Side-chain substitutions in a minibinder for the molybdopterin synthase catalytic subunit

The starting design is an 82-residue minibinder that lays its beta strands and adjoining loops against the catalytic subunit of molybdopterin synthase from Actinomycetes. All structures and binding effects here are computed rather than measured, so they may be mistaken.

Target sequence: MITISAVSGEPLDVTEHLRAVASPSAGATALFVGTVRDNDPDAAGRVVLLEYSAHPDAERVLGEITASLDTDDVRLAVSHRVGDLAVGDVAIVCAVSSVHRAAAYEVNRELVERVKAELPVWKKQVESDGASAWIGLGGLA

Starting design: SEFNYDKSEEEMKEIVKKTIELAKKGEKYYYLSNRYLMMLENGKILLFAAGYPKEKLEKFFKRLRKVVKKYFGLKLFLPLPQ

The two are predicted to dock like this:
């Protein structure tokens, strides 16, 4: 059962996602919380802000990912944030509940991996010296 | 629908030209597919991609980078996904 599948410009509520997957029949819940950190190895200085941008179809793509993992044995809740995030802000929440912990962990791990690989959302870093850059493959000229 | 990695040189020139035209009109992105978009920012062409076969995208990126440099005198950058 898909209970939340959202791309949101507002701060994410981790407890809401835990509540959304709760069920009297679910004995286990797996939770993944991705936060903004200040120590990206590709940055010259410390990261102070991430700007997340999304393709207009990002929420539909997230729905396709969650639908591909949805079964009668699990409850799924996932949100990804967009906009300007400070260090420590929550960028992604994935919660999966199931009767047994093995299924909850396995599906949550797959959900996280699929979102990171397939969701059309990108981040731009802002460093402590005020510089901002997309991190990626570029040509030297 | 899948992205066509075998775009001709002329097709690649047209998508870069359109990206620049849209930027001059104040539009941020040229949408190539449901997972691919392109923009002009700070004198660079940015290709945003998600859910891609890594080897196909890298080959396409190298071809597109040559087109962007040769015909437009610009750099091409591929931002990392989230």
């Amino acid at each position: 059962m898909i209970t939340i599948s959202a791309v949101s410009g507002e701060p994410l509520d981790v407890t809401e996602h835990l509540r959304a997957v709760a069920s009297p029949s679910a004995g286990a819940t797996a939770l993944f919380v991705g936060t903004v950190r200040d120590n990206d190895p590709d940055a010259a200085g410390r990261v102070v802000l991430l700007e997340y941008s999304a393709h207009p179809d990002a929420e539909r793509v997230l729905g396709e990912i969650t639908a591909s993992l949805d079964t009668d044995d699990v409850r799924l809740a996932v949100s990804h944030r967009v906009g300007d995030l400070a260090v420590g802000d929550v960028a992604i929440v994935c919660a999966v509940s199931s009767v047994h912990r093995a299924a909850a962990y396995e599906v949550n791990r797959e959900l996280v991996e699929r979102v990171k690989a397939e969701l059309p959302v990108w981040k731009k870093q802002v460093e402590s010296d005020g510089a901002s850059a997309w991190i990626g493959l570029g040509g030297l000229a | 629908s899948e992205f066509n990695y075998d775009k001709s040189e002329e097709e690649m020139k047209e998508i870069v030209k359109k990206t620049i035209e849209l930027a001059k009109k104040g539009e941020k992105y040229y949408y190539l597919s449901n997972r691919y978009l392109m923009m002009l920012e700070n004198g660079k062409i940015l290709l945003f991609a998600a859910g891609y076969p890594k080897e196909k995208l890298e080959k396409f990126f190298k071809r597109l980078r040559k087109v962007v440099k040769k015909y437009f005198g610009l750099k091409l950058f591929l931002p990392l996904p989230q």

At the center, binder L37, L46, F48 and P79 cover the target's W122 and W134. Binder Y31, S33 and N34 meet the target loop from H55 to D57, while binder F77, L78 and L80 follow the target loop beyond W134. Salt bridges join binder R35 to target E64 and binder E41 to target K124. Each mutant is compared with the parent sequence, meaning the best design so far.

1. What does R65N do in the binder's second helix? Result: It is predicted to be neutral. Arginine only grazes target G139, and the shorter asparagine makes no lasting contact, so there seems to be little to lose.

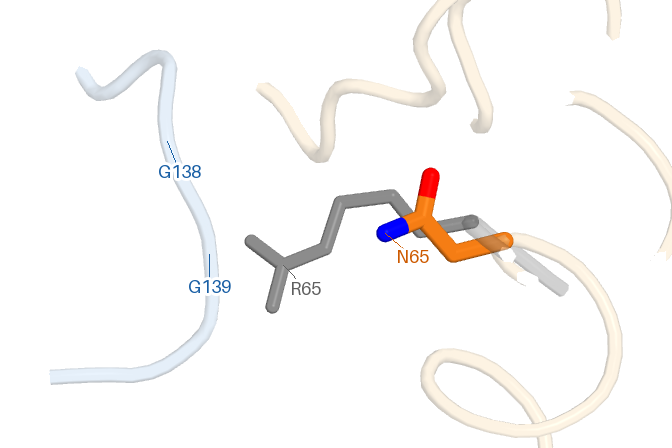
R65N near target G138 and G139, with the old side chain gray, the new one orange and target residues blue. The close-ups each come from a single predicted structure, whose polar contacts are dashed; the text goes by what most predictions agree on, which may be fewer bonds.

2. How does R35I, in the second strand, fare? Result: It ranks far worse. Arginine rests against target V61 and pairs with target E64, whereas the isoleucine mutant cannot be placed on the target with confidence. A beta-branched, nonpolar side chain may suit this partly charged site poorly, but there are no reliable new contacts to confirm that.

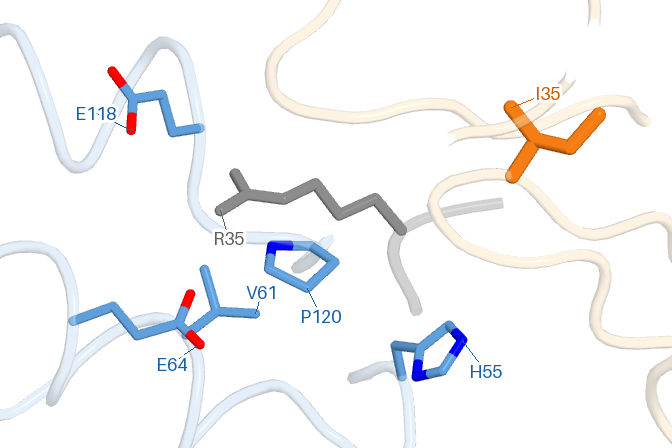
R35I laid onto the parent's pose, near target V61, E64 and P120.

3. What about R35K at the same position? Result: The mutant scores level with the parent sequence, which keeps R35. Lysine holds the contact with target V61 without the salt bridge to E64. Loss of that bridge alone is therefore unlikely to explain the isoleucine result; a long, flexible, positive side chain may matter more.

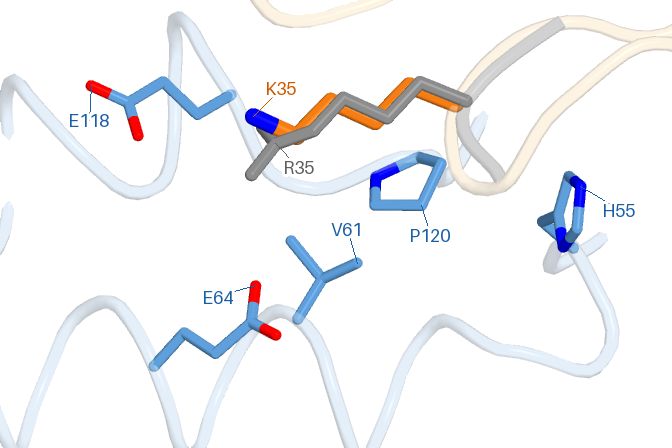
R35K with target V61, E64 and P120.

4. What follows from F77Y in the fourth strand? Result: The ranking hardly moves. Phenylalanine lies along target W134 through G138, while tyrosine only brushes L137. Binder Q82 also leaves target Y52, but binder P81 reaches target W122 and binder R65 hydrogen-bonds to the backbone of target L140, perhaps compensating.

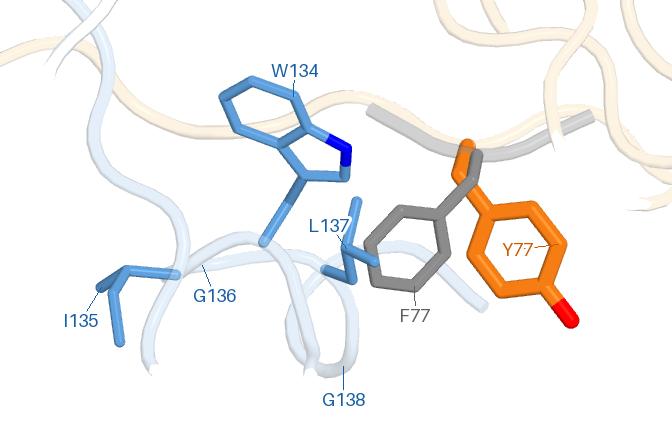
F77Y beside target W134 through G138.

5. How does L46H, in the third strand, compare? Result: Its predicted effect is neutral. Both side chains lean on target W134, which appears to accept a more polar ring here. Binder F61 gains contact with target L140, and binder Q82 stops resting against target V121.

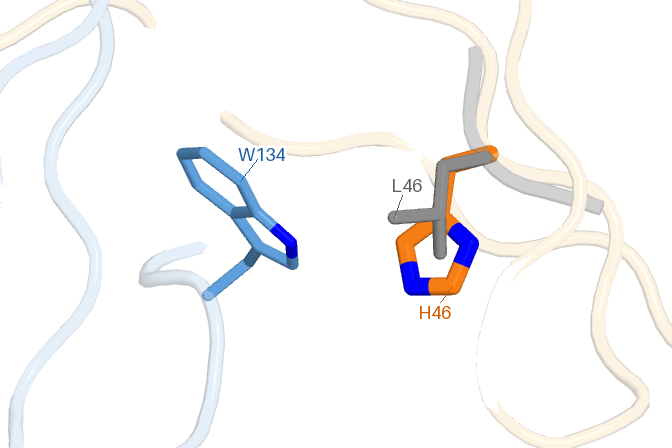
L46H next to target W134.

6. What happens when F77A removes the ring from the fourth strand? Result: The mutant ranks about the same. Alanine keeps only a glancing contact with target L137, while binder L78 and P81 pick up target L140 and W122, respectively. Together with F77Y, this suggests that phenylalanine's broad contact with the loop is replaceable.

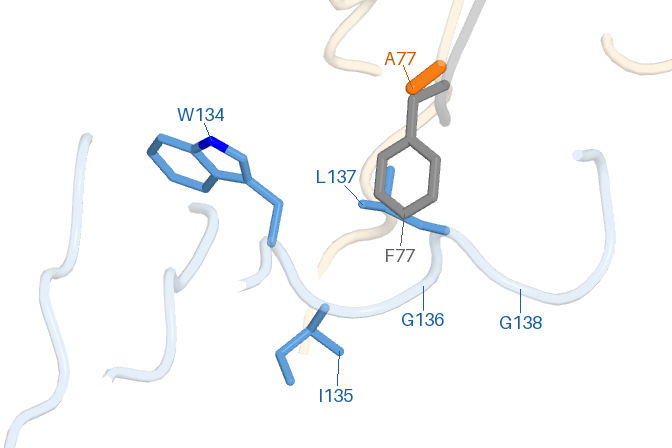
F77A beside target W134 through G138.

7. What is the effect of P79V, further along that strand? Result: It is predicted to be beneficial, and this mutant becomes the parent sequence. Proline touches target W134, whereas valine touches both W122 and W134. The pairing with the target loop also shifts: binder L78 moves its backbone hydrogen bond from target L137 to G138 and meets L140, binder L80 gains a backbone bond to target G136, and binder F77 leaves target G136 and G138. Valine favors strands and has the backbone NH that proline lacks, so both strand geometry and tryptophan coverage may contribute.

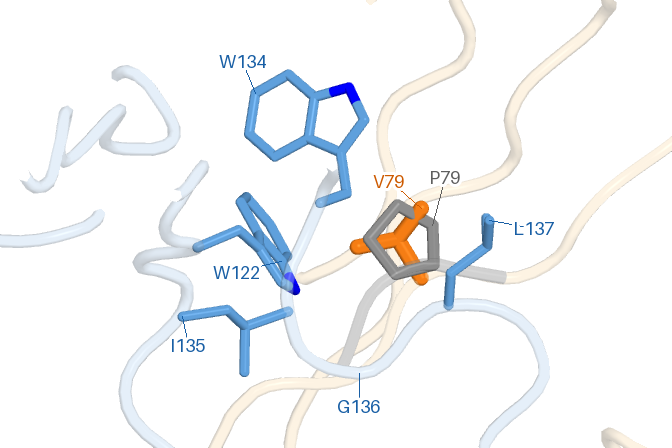
P79V with target W122, W134 and I135 through L137.

8. Does Y52F, in a binder loop, change the ranking? Result: It scores about the same. Tyrosine sits against target L140, and phenylalanine only skims it. Neither the hydroxyl nor the closer contact appears important.

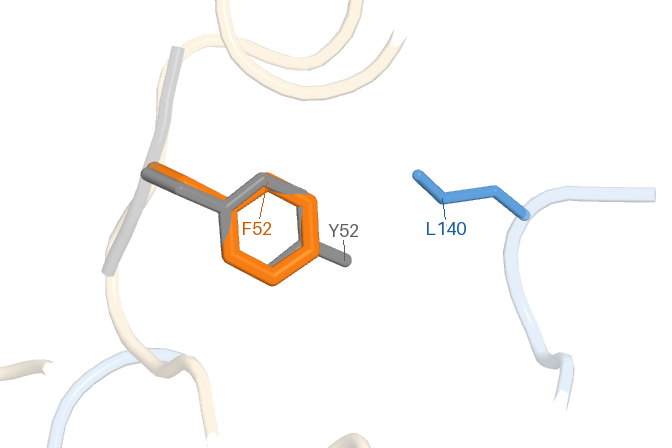
Y52F near target L140.

9. How does Q82S fare at the binder's C-terminus? Result: The substitution is predicted to be neutral. In the current parent sequence, glutamine lies against target K123, I135 and G136. Serine makes only faint contact with target K116, K123 and I135, suggesting that this terminal side chain contributes little.

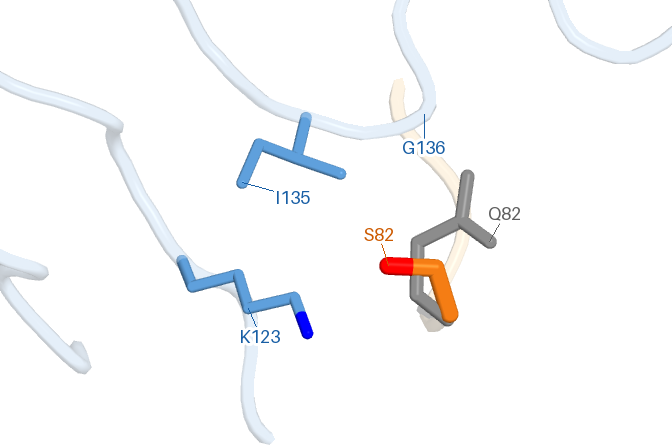
Q82S with target K123, I135 and G136.

10. What does Y36M do in the second strand? Result: It ranks better and joins P79V in the parent sequence. Both side chains scarcely reach target H55, so direct contact does not explain the gain. Elsewhere, binder R35 meets target P120 and binder V79 meets target L137, while the salt bridge to target E64 and a hydrogen bond from binder Y31 to target D57 disappear. An indirect change in how the sheet settles is possible.

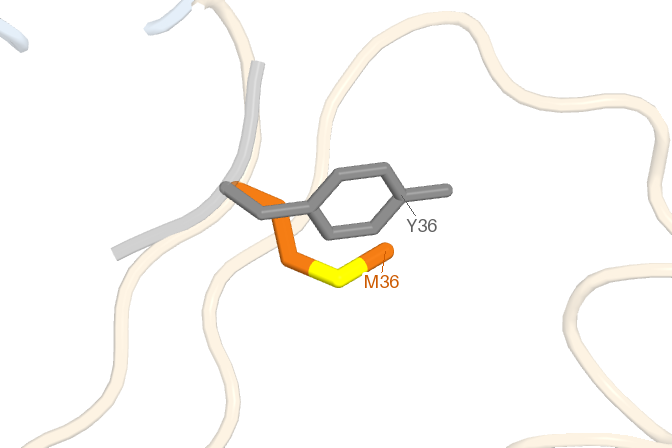
Y36M, with no target residue close enough to be drawn.

11. How does the neighboring substitution L37Y compare? Result: It is inferior by the score. Tyrosine contacts target H55 and W122 just as leucine does. Binder A50 gains contact with target W122, but the backbone of binder A49 loses its hydrogen bond to that residue. The rigid ring may disturb the fit around the tryptophan.

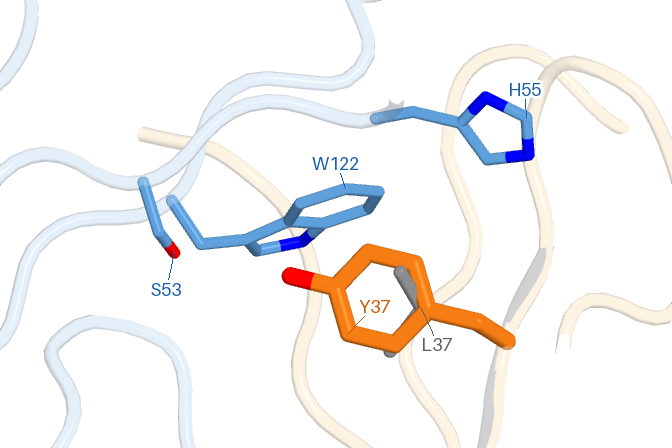
L37Y with target S53, H55 and W122.

12. What comes of N34S, in the loop between the first two strands? Result: It ranks alongside the parent sequence. Serine, like asparagine, touches target D57 and hydrogen-bonds through its backbone to target H55, an interaction that needs no particular side chain.

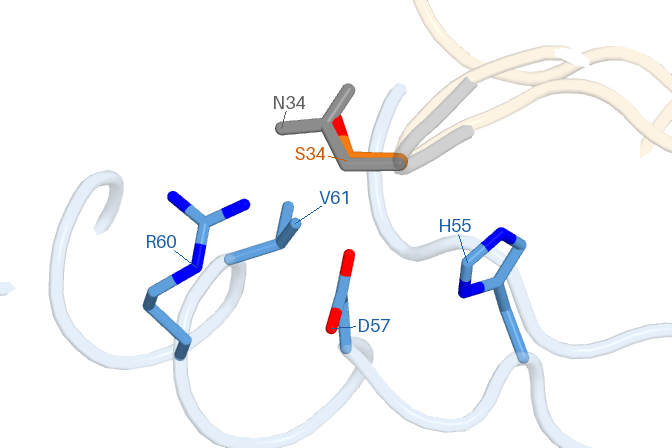
N34S near target H55, D57 and R60.

13. What is the effect of A50M in the third strand? Result: The mutant scores far below the parent sequence. Alanine fits against target E118 and P120, and methionine adds target A117 and L119. Binder R35 regains its salt bridge with target E64, but binder G51 loses its backbone hydrogen bond to target A117. The added bulk probably keeps the two backbones from approaching closely.

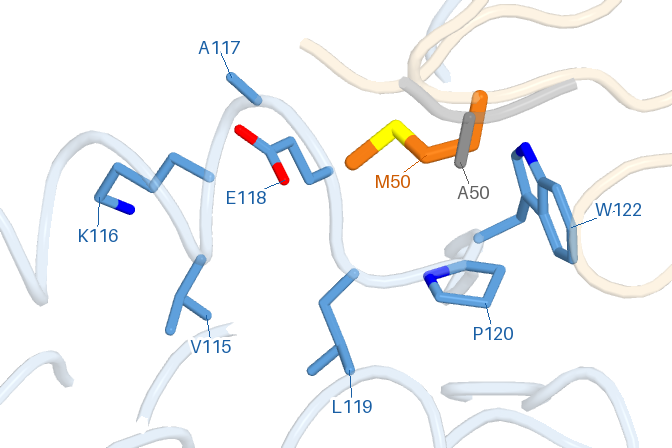
A50M with target A117 through P120 and W122.

14. And A49L, one position earlier? Result: The predicted effect is negative. Leucine keeps alanine's backbone hydrogen bond to target W122 and adds no contact. Binder N34 loses its backbone bond to target H55, and binder R35 leaves target P120, so the larger side chain may shift the neighboring parts of the binder.

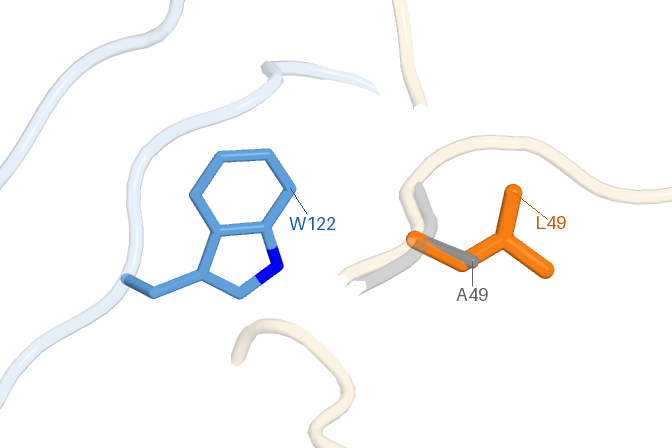
A49L beside target W122.

15. How does L37M fare in the second strand? Result: It is superior by the score and is carried forward with Y36M/P79V. Leucine touches target H55 and W122; methionine keeps only W122, and binder Y29 gains a hydrogen bond to target S53. A flexible, unbranched chain may fit beside the tryptophan more easily than leucine or tyrosine.

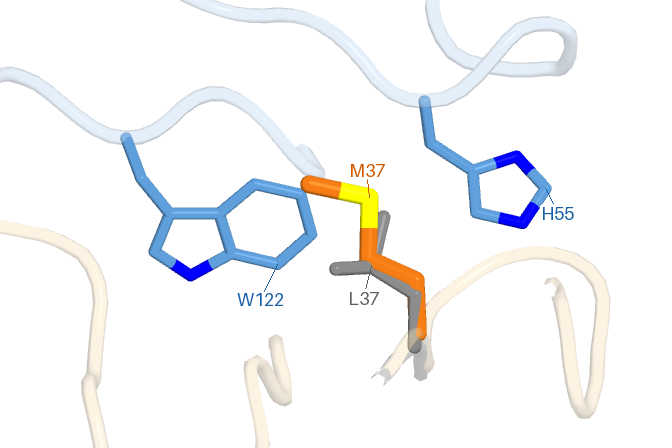
L37M with target H55 and W122.

16. What does A50I do in the third strand? Result: It is predicted to be deleterious. Isoleucine extends alanine's contacts with target E118 and P120 to A117, L119 and W122. However, binder N34 loses its backbone bond to target H55, and binder R35 and Q82 part from target P120 and G136, respectively. As with methionine, extra local contact seems to come at the expense of the wider fit.

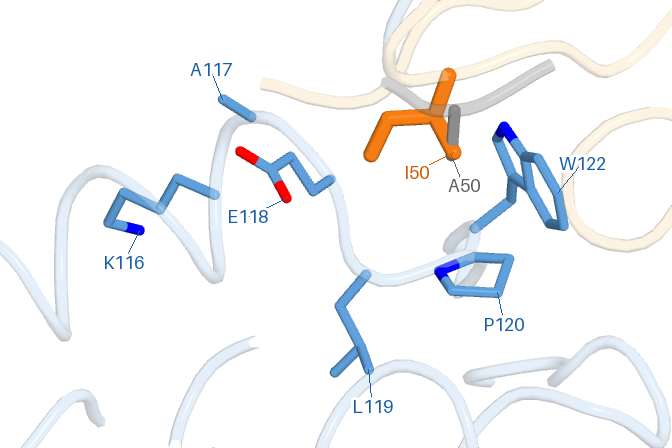
A50I with target K116 through P120 and W122.

17. How does F48Y, in the same strand, compare? Result: It ranks worse. Both rings lie against target W122 and W134, and tyrosine adds a hydrogen bond to W134. Meanwhile, the bonds from binder Y29 to target S53 and from the binder A49 backbone to target W122 are lost. Accommodating the hydroxyl may cost more than its new bond returns.

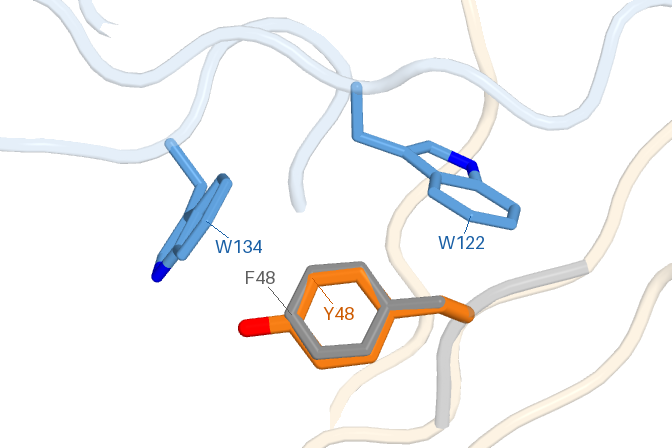
F48Y with target W122 and W134.

18. What follows from N34R in the loop before the second strand? Result: It is predicted to be neutral, and the parent sequence keeps N34. Arginine preserves the backbone bond to target H55 and the contact with D57. It adds a salt bridge with target E64 but also lies against the positive target R60, so attraction and repulsion may cancel.

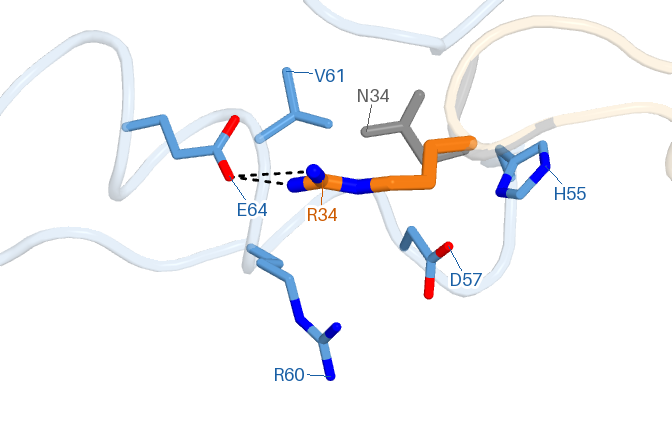
N34R among target H55, D57, R60 and E64.

The best design overall is Y36M/L37M/P79V. It ranks far better than the starting design, and its interface is predicted with confidence.

Final sequence: SEFNYDKSEEEMKEIVKKTIELAKKGEKYYYLSNRMMMMLENGKILLFAAGYPKEKLEKFFKRLRKVVKKYFGLKLFLVLPQ

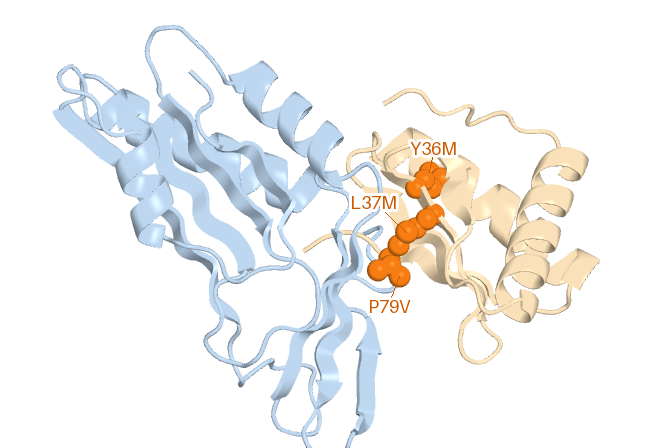
The final complex, with the target pale blue, the binder pale orange and the Y36M/L37M/P79V side chains as orange spheres.

The predictions favor a binder that covers target W122 and W134 with nonpolar side chains: flexible methionine at binder position 37, phenylalanine at 48 and strand-forming valine at 79. Around this center, backbone hydrogen bonds run from binder S33 and N34 to target H55, from binder A49 to target W122, from binder G51 to target A117, and from binder L78 and L80 to target G138 and G136. Binder E41 retains its salt bridge with target K124, though no mutant tests it. Position 35 suits a long, positive side chain, and methionine is favored over tyrosine at 36, apparently indirectly.

Binder positions 34, 46, 52, 65, 77 and 82 tolerate the substitutions tried. The predictions disfavor isoleucine at 35, tyrosine at 37 or 48, and bulky replacements for the alanines at 49 and 50, even where the larger side chain touches more of the target.